The target is a bacterial thioredoxin-dependent peroxiredoxin.

Target sequence: MNSETIRGIIIGKPAPAFTLQDNSGNFFNFLESIKVSPAILVFYLGDFTPVCTKQLCDYRDHIEQFHNLGMQLFGISKNDRASHKKFAEEHRFPFPLLTDPNNKVAKQYGCSSLFMLGNISRAVFIVNTKGIILYRYIEPTIITRRTSNDLVKVVHQLRENKLI

Starting antibody Fv, numbered sequentially along each chain: VH: QVQLQQPGTELVKPGASVKLSCKASGYTFTDSDMHWVKQRPGQGLEWIGHIYPGEDYTNYNEKFKRMATLTVDKSSSTAYMQLSSLTSEDSAVYYCARTSFDSYDPMDYWGQGTSVTVSS VL: EIQMTQTTSSLSASLGDRVTISCRASQDIGNDVNWYQQKPDGTVKLLIYYASKLASGVPSRFSGSGSGTDYSLTISNLEQEDIATYFCQQTLLLLYTFGGGTKLEIK

Predicted complex (target, then binder):
Amino acid sequence: MNSETIRGIIIGKPAPAFTLQDNSGNFFNFLESIKVSPAILVFYLGDFTPVCTKQLCDYRDHIEQFHNLGMQLFGISKNDRASHKKFAEEHRFPFPLLTDPNNKVAKQYGCSSLFMLGNISRAVFIVNTKGIILYRYIEPTIITRRTSNDLVKVVHQLRENKLI
Amino acid sequence: QVQLQQPGTELVKPGASVKLSCKASGYTFTDSDMHWVKQRPGQGLEWIGHIYPGEDYTNYNEKFKRMATLTVDKSSSTAYMQLSSLTSEDSAVYYCARTSFDSYDPMDYWGQGTSVTVSS
Amino acid sequence: EIQMTQTTSSLSASLGDRVTISCRASQDIGNDVNWYQQKPDGTVKLLIYYASKLASGVPSRFSGSGSGTDYSLTISNLEQEDIATYFCQQTLLLLYTFGGGTKLEIK
Repeated sequence: MNSETIRGIIIGKPAPAFTLQDNSGNFFNFLESIKVSPAILVFYLGDFTPVCTKQLCDYRDHIEQFHNLGMQLFGISKNDRASHKKFAEEHRFPFPLLTDPNNKVAKQYGCSSLFMLGNISRAVFIVNTKGIILYRYIEPTIITRRTSNDLVKVVHQLRENKLI
Repeated sequence: QVQLQQPGTELVKPGASVKLSCKASGYTFTDSDMHWVKQRPGQGLEWIGHIYPGEDYTNYNEKFKRMATLTVDKSSSTAYMQLSSLTSEDSAVYYCARTSFDSYDPMDYWGQGTSVTVSS
Repeated sequence: EIQMTQTTSSLSASLGDRVTISCRASQDIGNDVNWYQQKPDGTVKLLIYYASKLASGVPSRFSGSGSGTDYSLTISNLEQEDIATYFCQQTLLLLYTFGGGTKLEIK
């Protein structure tokens, strides 16, 4: 018998389900939320860090482009709700920040590597309304991140092929 | 040993349909995506689409959506691609390939390909 | 769609040579690049995945490098069995695309 036990996240396969608490204290059920519109999931290292702040502020400043393309966006990190609330209030993020204790969801999404020693890589996923992963970018360094222009281009490419 | 078995040749007339098979062995068929790839003579590779046998998900390259239909028979571990309304431009080798279970998304095992010839 | 460009369509080299095959993506695809070998009989094998990881059973003379938009496959000690066409592939987006191929011949 072939021993095929644990599989990573593969484009074209169902995204792992999860429920996490957002920065407002509400519980966010991922599979129910994506039925409304496709989602961009942003796994980031931590609140108030320079690269993550720059990344999320860029998405805030261009949120209308994502909404006009029918996309919703969620930030995900291990920080607790109080940290997420403060971070979102200080930067006026127009999207939820989800608390992922111990990076459990990030690990399910394959955002960790043996070189990170339990930490995660910065990553972005795009999931359609049927729960299928259409895009996965895992940053090769801790200083890089996807820009809003990078993601808008990808969403257009997916729409042109009617995958969203 | 992972193997993907495809018939060697198919001869079809213009306007007809053909159903290509890809019989998998050596792994759990329902745990891996099956992809289909086209190669015209002397040309590169084009992704047609994929099917996940365990959960009945398919996605297609829009270029092929009107002519290709992907299905599976789980009891025989066989993937199928039906190509319809064939023209001479559809003469090509058609590969099936699975994705790896151990890491990212490589197509780690490929069938030998079926050569489809569309001629009158 | 993401275009993968292999500008060299054909390449000749001698046994024992170090050969580098290039691939350029139309946008930043990170490490989401695979390399495949297609033998003259049509047999296709995975060589390199995730830009630089060596597939199981592939000789260590094969290596992959690059990130961002520019990628290379290197054969460090060319052997007769390496006569093949080599394709890069992006896996950043589900609409997978392949390079046009580089045919490698022995002088």

Every verdict on binding is a prediction drawn from a modeled interface, so neither structures nor outcomes are measured.

Light Asp32, in CDR-L1, forms a salt bridge with target Arg136. Where does the Asp32→Tyr variant land relative to the starting design, the current template? Far below it in predicted binding. No reliable pose emerges, but trading a carboxylate for a bulky neutral ring probably deprives the arginine of a charge partner.

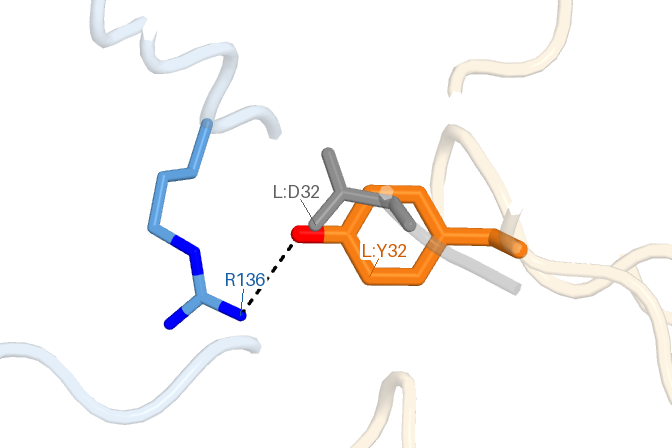
Light Asp32→Tyr beside target Arg136, with the old side chain gray, the new one orange and the target blue. In every panel, a dashed line is a polar contact in that particular model; some don't hold up in repeat predictions, and the text doesn't count them.

Light Gly30, in the same loop, hydrogen-bonds through its backbone to target Tyr137. Would Gly30→Arg be a step backward for this binder? Yes, predicted binding worsens sharply. The complex cannot be modeled with confidence; a long, positive side chain may be unwelcome near target Arg146.

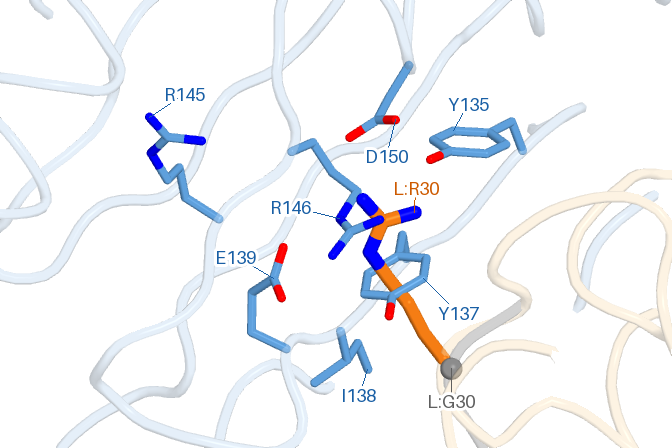
Light Gly30→Arg laid onto the template's pose, near target Tyr137, Ile138, Arg145 and Arg146.

Might light Gly30→His, replacing that same partner of target Tyr137, be expected to bind more poorly? Yes, much poorer binding is expected. Its placement is uncertain too. Histidine is mostly uncharged, so shape or bulk may matter here as well as charge.

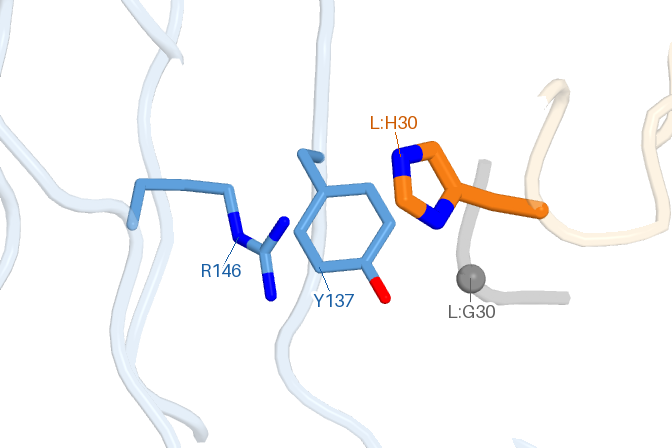
Light Gly30→His with target Tyr137 and Arg146.

Light Leu92, in CDR-L3, rests against target Tyr135 and Tyr137 and shares a backbone hydrogen bond with target Arg136. Is Leu92→Pro deleterious to binding? Yes, it is predicted to be severely so. There is no dependable structure to inspect, but proline lacks an amide hydrogen and restricts the backbone, which could distort the loop.

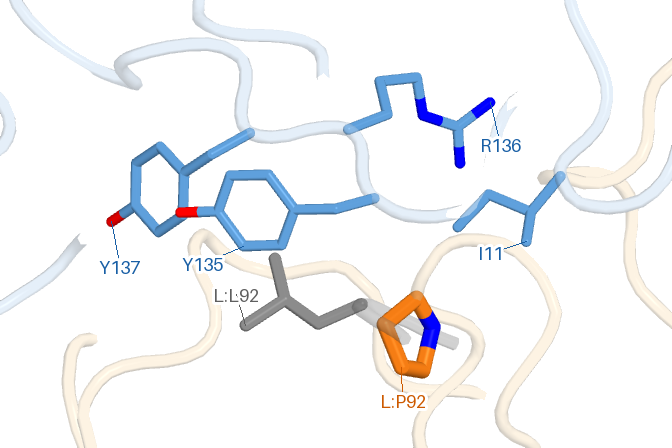
Light Leu92→Pro laid onto the template's pose, with target Ile11, Tyr135, Arg136 and Tyr137.

Heavy Phe101, in CDR-H3, lies against target Arg7. Where does the Phe101→Asp variant land relative to the template? Above it in predicted binding, so it becomes the new template. The aspartate only grazes target Lys13, and heavy Tyr52 loses its packing with that lysine. The contacts do not explain the gain, though an acidic group may suit this basic patch.

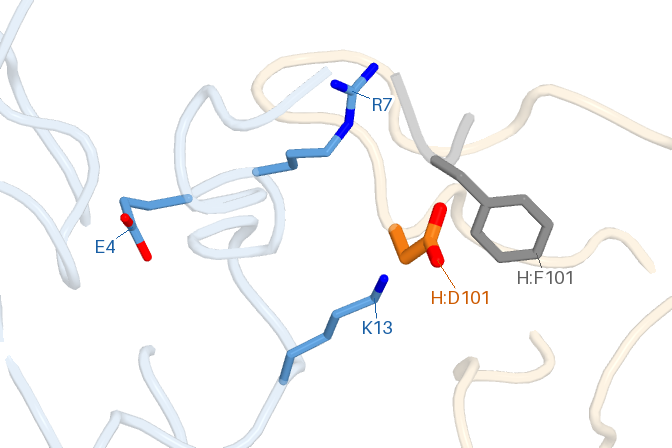
Heavy Phe101→Asp with target Glu4, Arg7 and Lys13.

Heavy Asp33, in CDR-H1, now just brushes target Ile11, Gly12 and Lys13. Would Asp33→Leu be a step backward? Yes, modeled binding worsens. Leucine meets target Ile10 and Gly12, and heavy Tyr52 regains target Lys13. However, heavy Asn59 leaves target Leu163, and backbone hydrogen bonds vanish from heavy Glu62 to target Asn161 and from light Leu92 to target Arg136. The local packing seems to come at the expense of the wider fit.

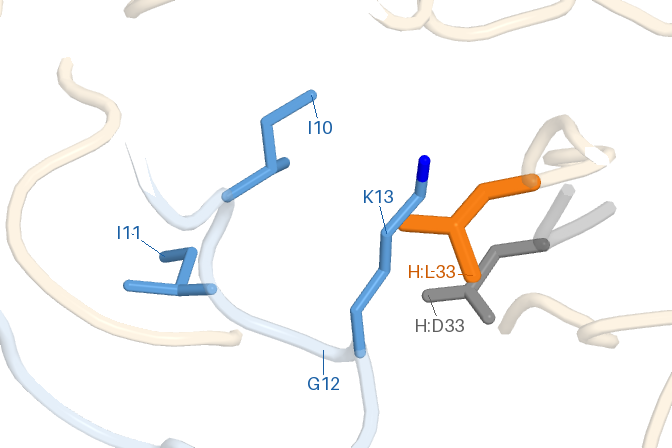
Heavy Asp33→Leu with target Ile10, Ile11, Gly12 and Lys13.

Heavy Ser103, in CDR-H3, leans on target Arg7. Might the Ser103→Gly variant be expected to bind more poorly? No; predicted binding is similar, and the template stays. Glycine skims target Arg7, Gly8 and Ile10. Heavy-chain gains, including a hydrogen bond from Tyr104 to the backbone of target Glu4, may offset lost light-chain packing against target Ile11 and Leu163.

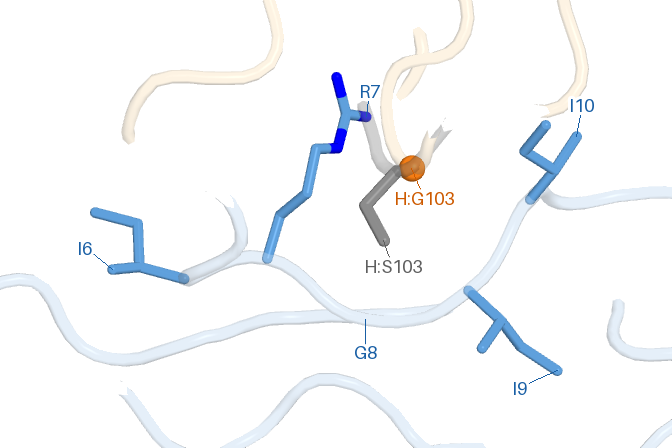
Heavy Ser103→Gly beside the target stretch from Ile6 to Ile10.

Light Leu94, in CDR-L3, pairs its backbone with that of target Leu134 and nestles against both that residue and target Leu163. Is Leu94→Phe deleterious to binding? Yes, the predicted loss is large. The variant has no trustworthy pose, perhaps because a rigid ring cannot fit where leucine does.

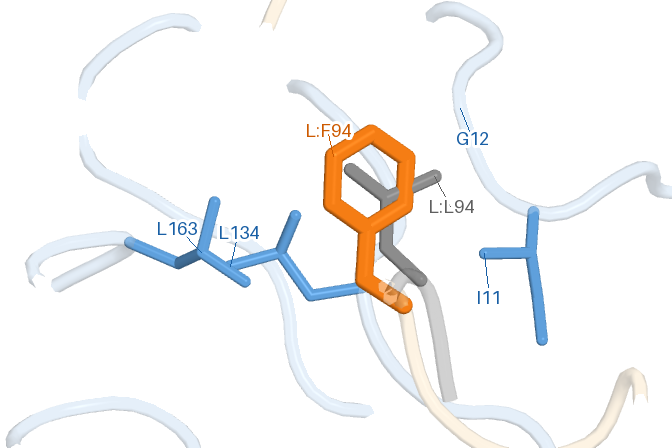
Light Leu94→Phe among target Ile11, Gly12, Leu134 and Leu163.

Light Gly30 makes only glancing contact with target Tyr137 in this template. Where does the Gly30→Val variant land? Far below the template in predicted binding. Its binding mode is unresolved. Valine is fairly small, but branching next to the backbone may strain this part of CDR-L1.

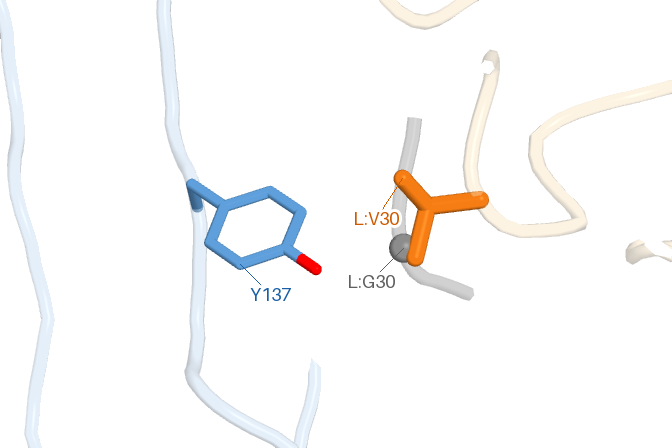
Light Gly30→Val next to target Tyr137.

Would light Leu94→Trp, replacing the leucine that sits against target Leu134 and Leu163, be a step backward? Yes, computed binding falls steeply. Again no convincing complex appears. Together with the phenylalanine result, this suggests a hydrophobic site with little spare room.

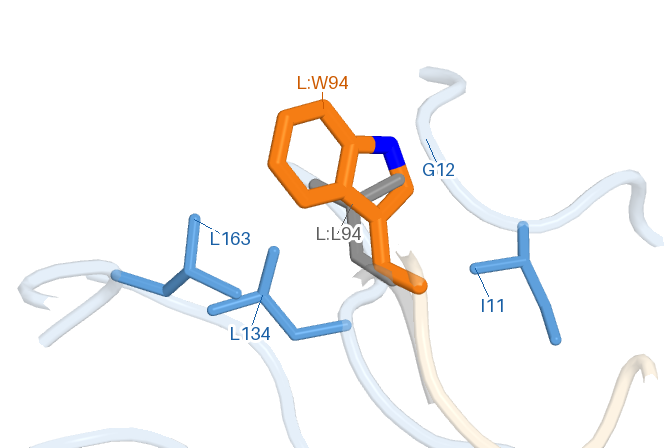
Light Leu94→Trp among target Ile11, Gly12, Leu134 and Leu163.

The neighboring light Leu93 contacts target Tyr135 and Gln157. Might the Leu93→Phe variant be expected to bind more poorly? Yes, far poorer binding is expected. Without a reliable pose the cause is uncertain, but the ring may crowd the space between the target's strand and helix.

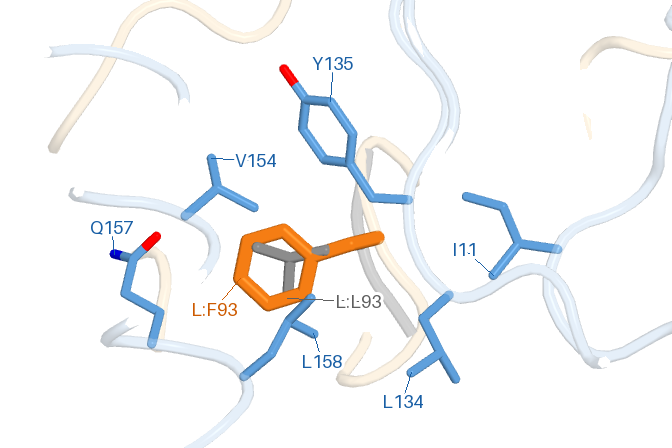
Light Leu93→Phe with target Tyr135, Val154, Gln157 and Leu158.

Light Tyr96, in CDR-L3, presses against target Ile11. Is Tyr96→Arg deleterious to binding? Yes, it is predicted to be. Arginine hardly reaches the isoleucine, heavy Asn59 loses target Leu163, and light Leu92 loses its backbone bond to target Arg136, although heavy Tyr52 and Ser103 gain contacts. A charged side chain is probably a poorer cover for isoleucine than an aromatic ring.

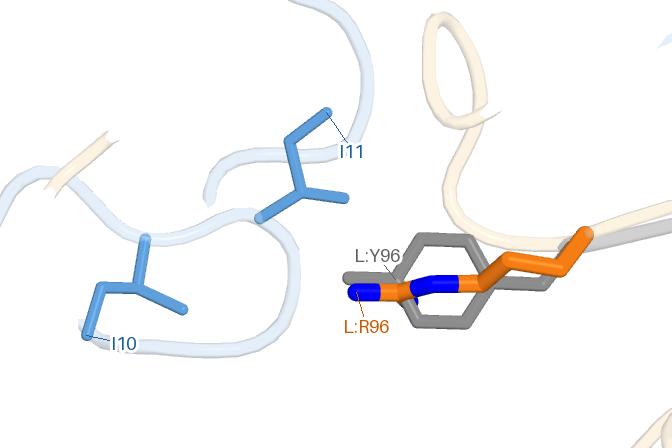
Light Tyr96→Arg with target Ile10 and Ile11.

Heavy Tyr57, in CDR-H2, lies across target Lys130 and Ile132, while light Gly30 grazes target Tyr137. Where does the heavy Tyr57→Ile/light Gly30→Asn variant land relative to the template? Above it in predicted binding, and both swaps are carried forward.

Isoleucine keeps the tyrosine's partners, while asparagine settles against target Tyr137 and hydrogen-bonds to the backbone of target Ile138. Heavy Thr58, Asn59 and Asn61 gain hydrogen bonds to target Lys130, Asn128 and Asn161, respectively, though light Leu92 and Leu94 shed some packing. The smaller isoleucine may let its loop approach more closely. Asparagine tolerates glycine-like backbone shapes, which may set it apart from arginine, histidine and valine. Neither swap is tested alone, so neither can take the credit.

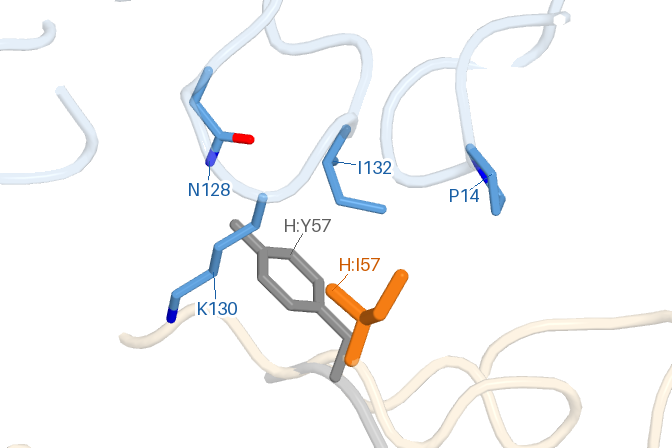
Heavy Tyr57→Ile with target Pro14, Asn128, Lys130 and Ile132.

Heavy Ser103 now touches target Arg7 and Gly8, and its backbone hydrogen-bonds to target Arg136. Would Ser103→Gly be a step backward in this setting? No, predicted binding more or less stands still, and serine stays. Glycine makes only faint contacts. In possible compensation, heavy Asp105 gains a hydrogen bond to the backbone of target Ile11 and a salt bridge with target Arg136, and light Asp32 pairs with target Arg7.

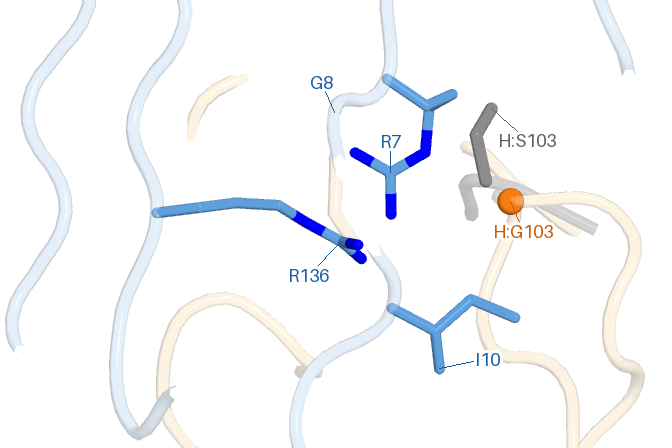
Heavy Ser103→Gly with target Arg7, Gly8, Ile10 and Arg136.

Light Gln27, in CDR-L1, hydrogen-bonds to Gln157 on a target helix. Might the Gln27→Leu variant be expected to bind more poorly? Yes, weaker binding is expected. Leucine's side chain cannot make that bond and scarcely meets the target glutamine. Light Glu1 picks up backbone hydrogen bonds, but heavy Ile57 trades target Lys130 and Ile132 for Pro14. The polar link may help hold the whole binder in position.

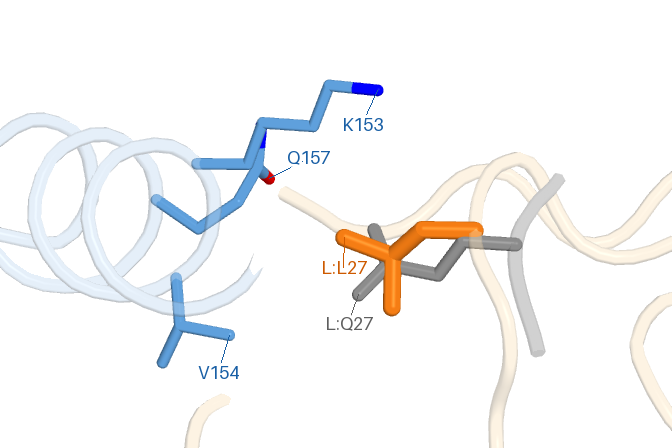
Light Gln27→Leu with target Lys153, Val154 and Gln157.

Light Thr91, in CDR-L3, has only marginal contact with target Ile11. Is Thr91→Ser deleterious to binding? No; it is predicted to be advantageous, and it joins the template. Serine's own contact is just as slight. Heavy Asp105 gains a hydrogen bond to the backbone of target Ile11 and a salt bridge with target Arg136, while heavy Ser103 leaves target Arg7. Removing a methyl group may let CDR-H3 settle differently, but the same bonds appear with heavy Ser103→Gly for no net gain, so they are at most a partial explanation.

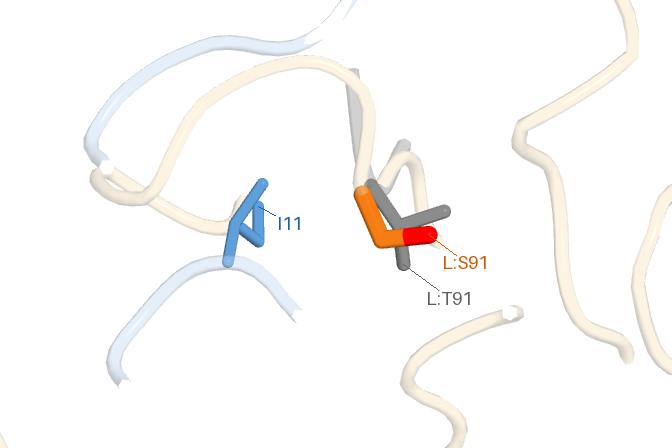
Light Thr91→Ser near target Ile11.

Light Leu94 now sits against target Gly12 and Leu134, still pairing its backbone with the latter. Where does the Leu94→Ile variant land relative to the template? Below it in predicted binding, so leucine stays. Isoleucine keeps the backbone bond and contacts target Ile11, Leu134 and Leu163, but heavy Asp105 loses both its hydrogen bond and its packing with target Ile11. Since the two side chains are isomers, shape appears to matter here as well as size.

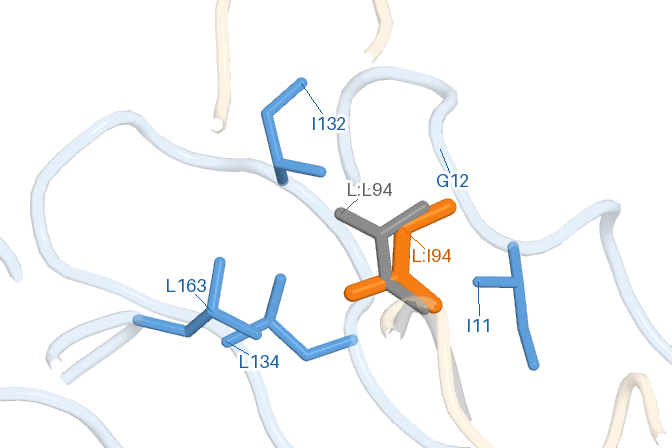
Light Leu94→Ile among target Ile11, Gly12, Ile132, Leu134 and Leu163.

The best design overall carries heavy Tyr57→Ile/Phe101→Asp and light Gly30→Asn/Thr91→Ser. It is predicted to bind far better than the starting design, and its interface is modeled with moderate confidence.

Final sequence: VH: QVQLQQPGTELVKPGASVKLSCKASGYTFTDSDMHWVKQRPGQGLEWIGHIYPGEDITNYNEKFKRMATLTVDKSSSTAYMQLSSLTSEDSAVYYCARTSDDSYDPMDYWGQGTSVTVSS VL: EIQMTQTTSSLSASLGDRVTISCRASQDINNDVNWYQQKPDGTVKLLIYYASKLASGVPSRFSGSGSGTDYSLTISNLEQEDIATYFCQQSLLLLYTFGGGTKLEIK

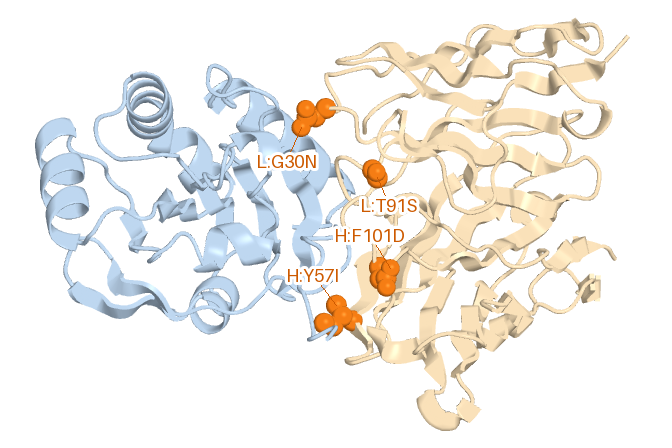
The whole final complex, with the target pale blue, the binder pale orange and the side chains that differ from the start as orange spheres.

The predictions favor a binder whose CDR-L3 fits closely along the target strand from Leu134 to Tyr137. Leucines suit light positions 92 to 94, covering target Tyr135 and Leu134, with a backbone hydrogen bond from light Leu94. Acidic side chains meet the target's arginines: light Asp32 and heavy Asp105 pair with target Arg136, and light Asp28 with target Arg146, though only Asp32 is tested by a swap. Neutral amides supply hydrogen bonds, from light Gln27 to target Gln157 and from light Asn30 to the backbone of target Ile138. That asparagine is favored in combination with heavy Ile57, which rests on target Lys130 and Ile132. Aspartate at heavy 101 and serine at light 91 improve predicted binding with little direct contact, while serine and glycine do about equally well at heavy 103.

The predictions most strongly disfavor aromatic rings at light 32, 93 and 94, proline at light 92, and arginine, histidine or valine at light 30. Leucine at heavy 33 or light 27, arginine at light 96 and even isoleucine at light 94 also lower predicted binding. Extra packing at one position appears to be a poor trade when it costs hydrogen bonds elsewhere in the interface.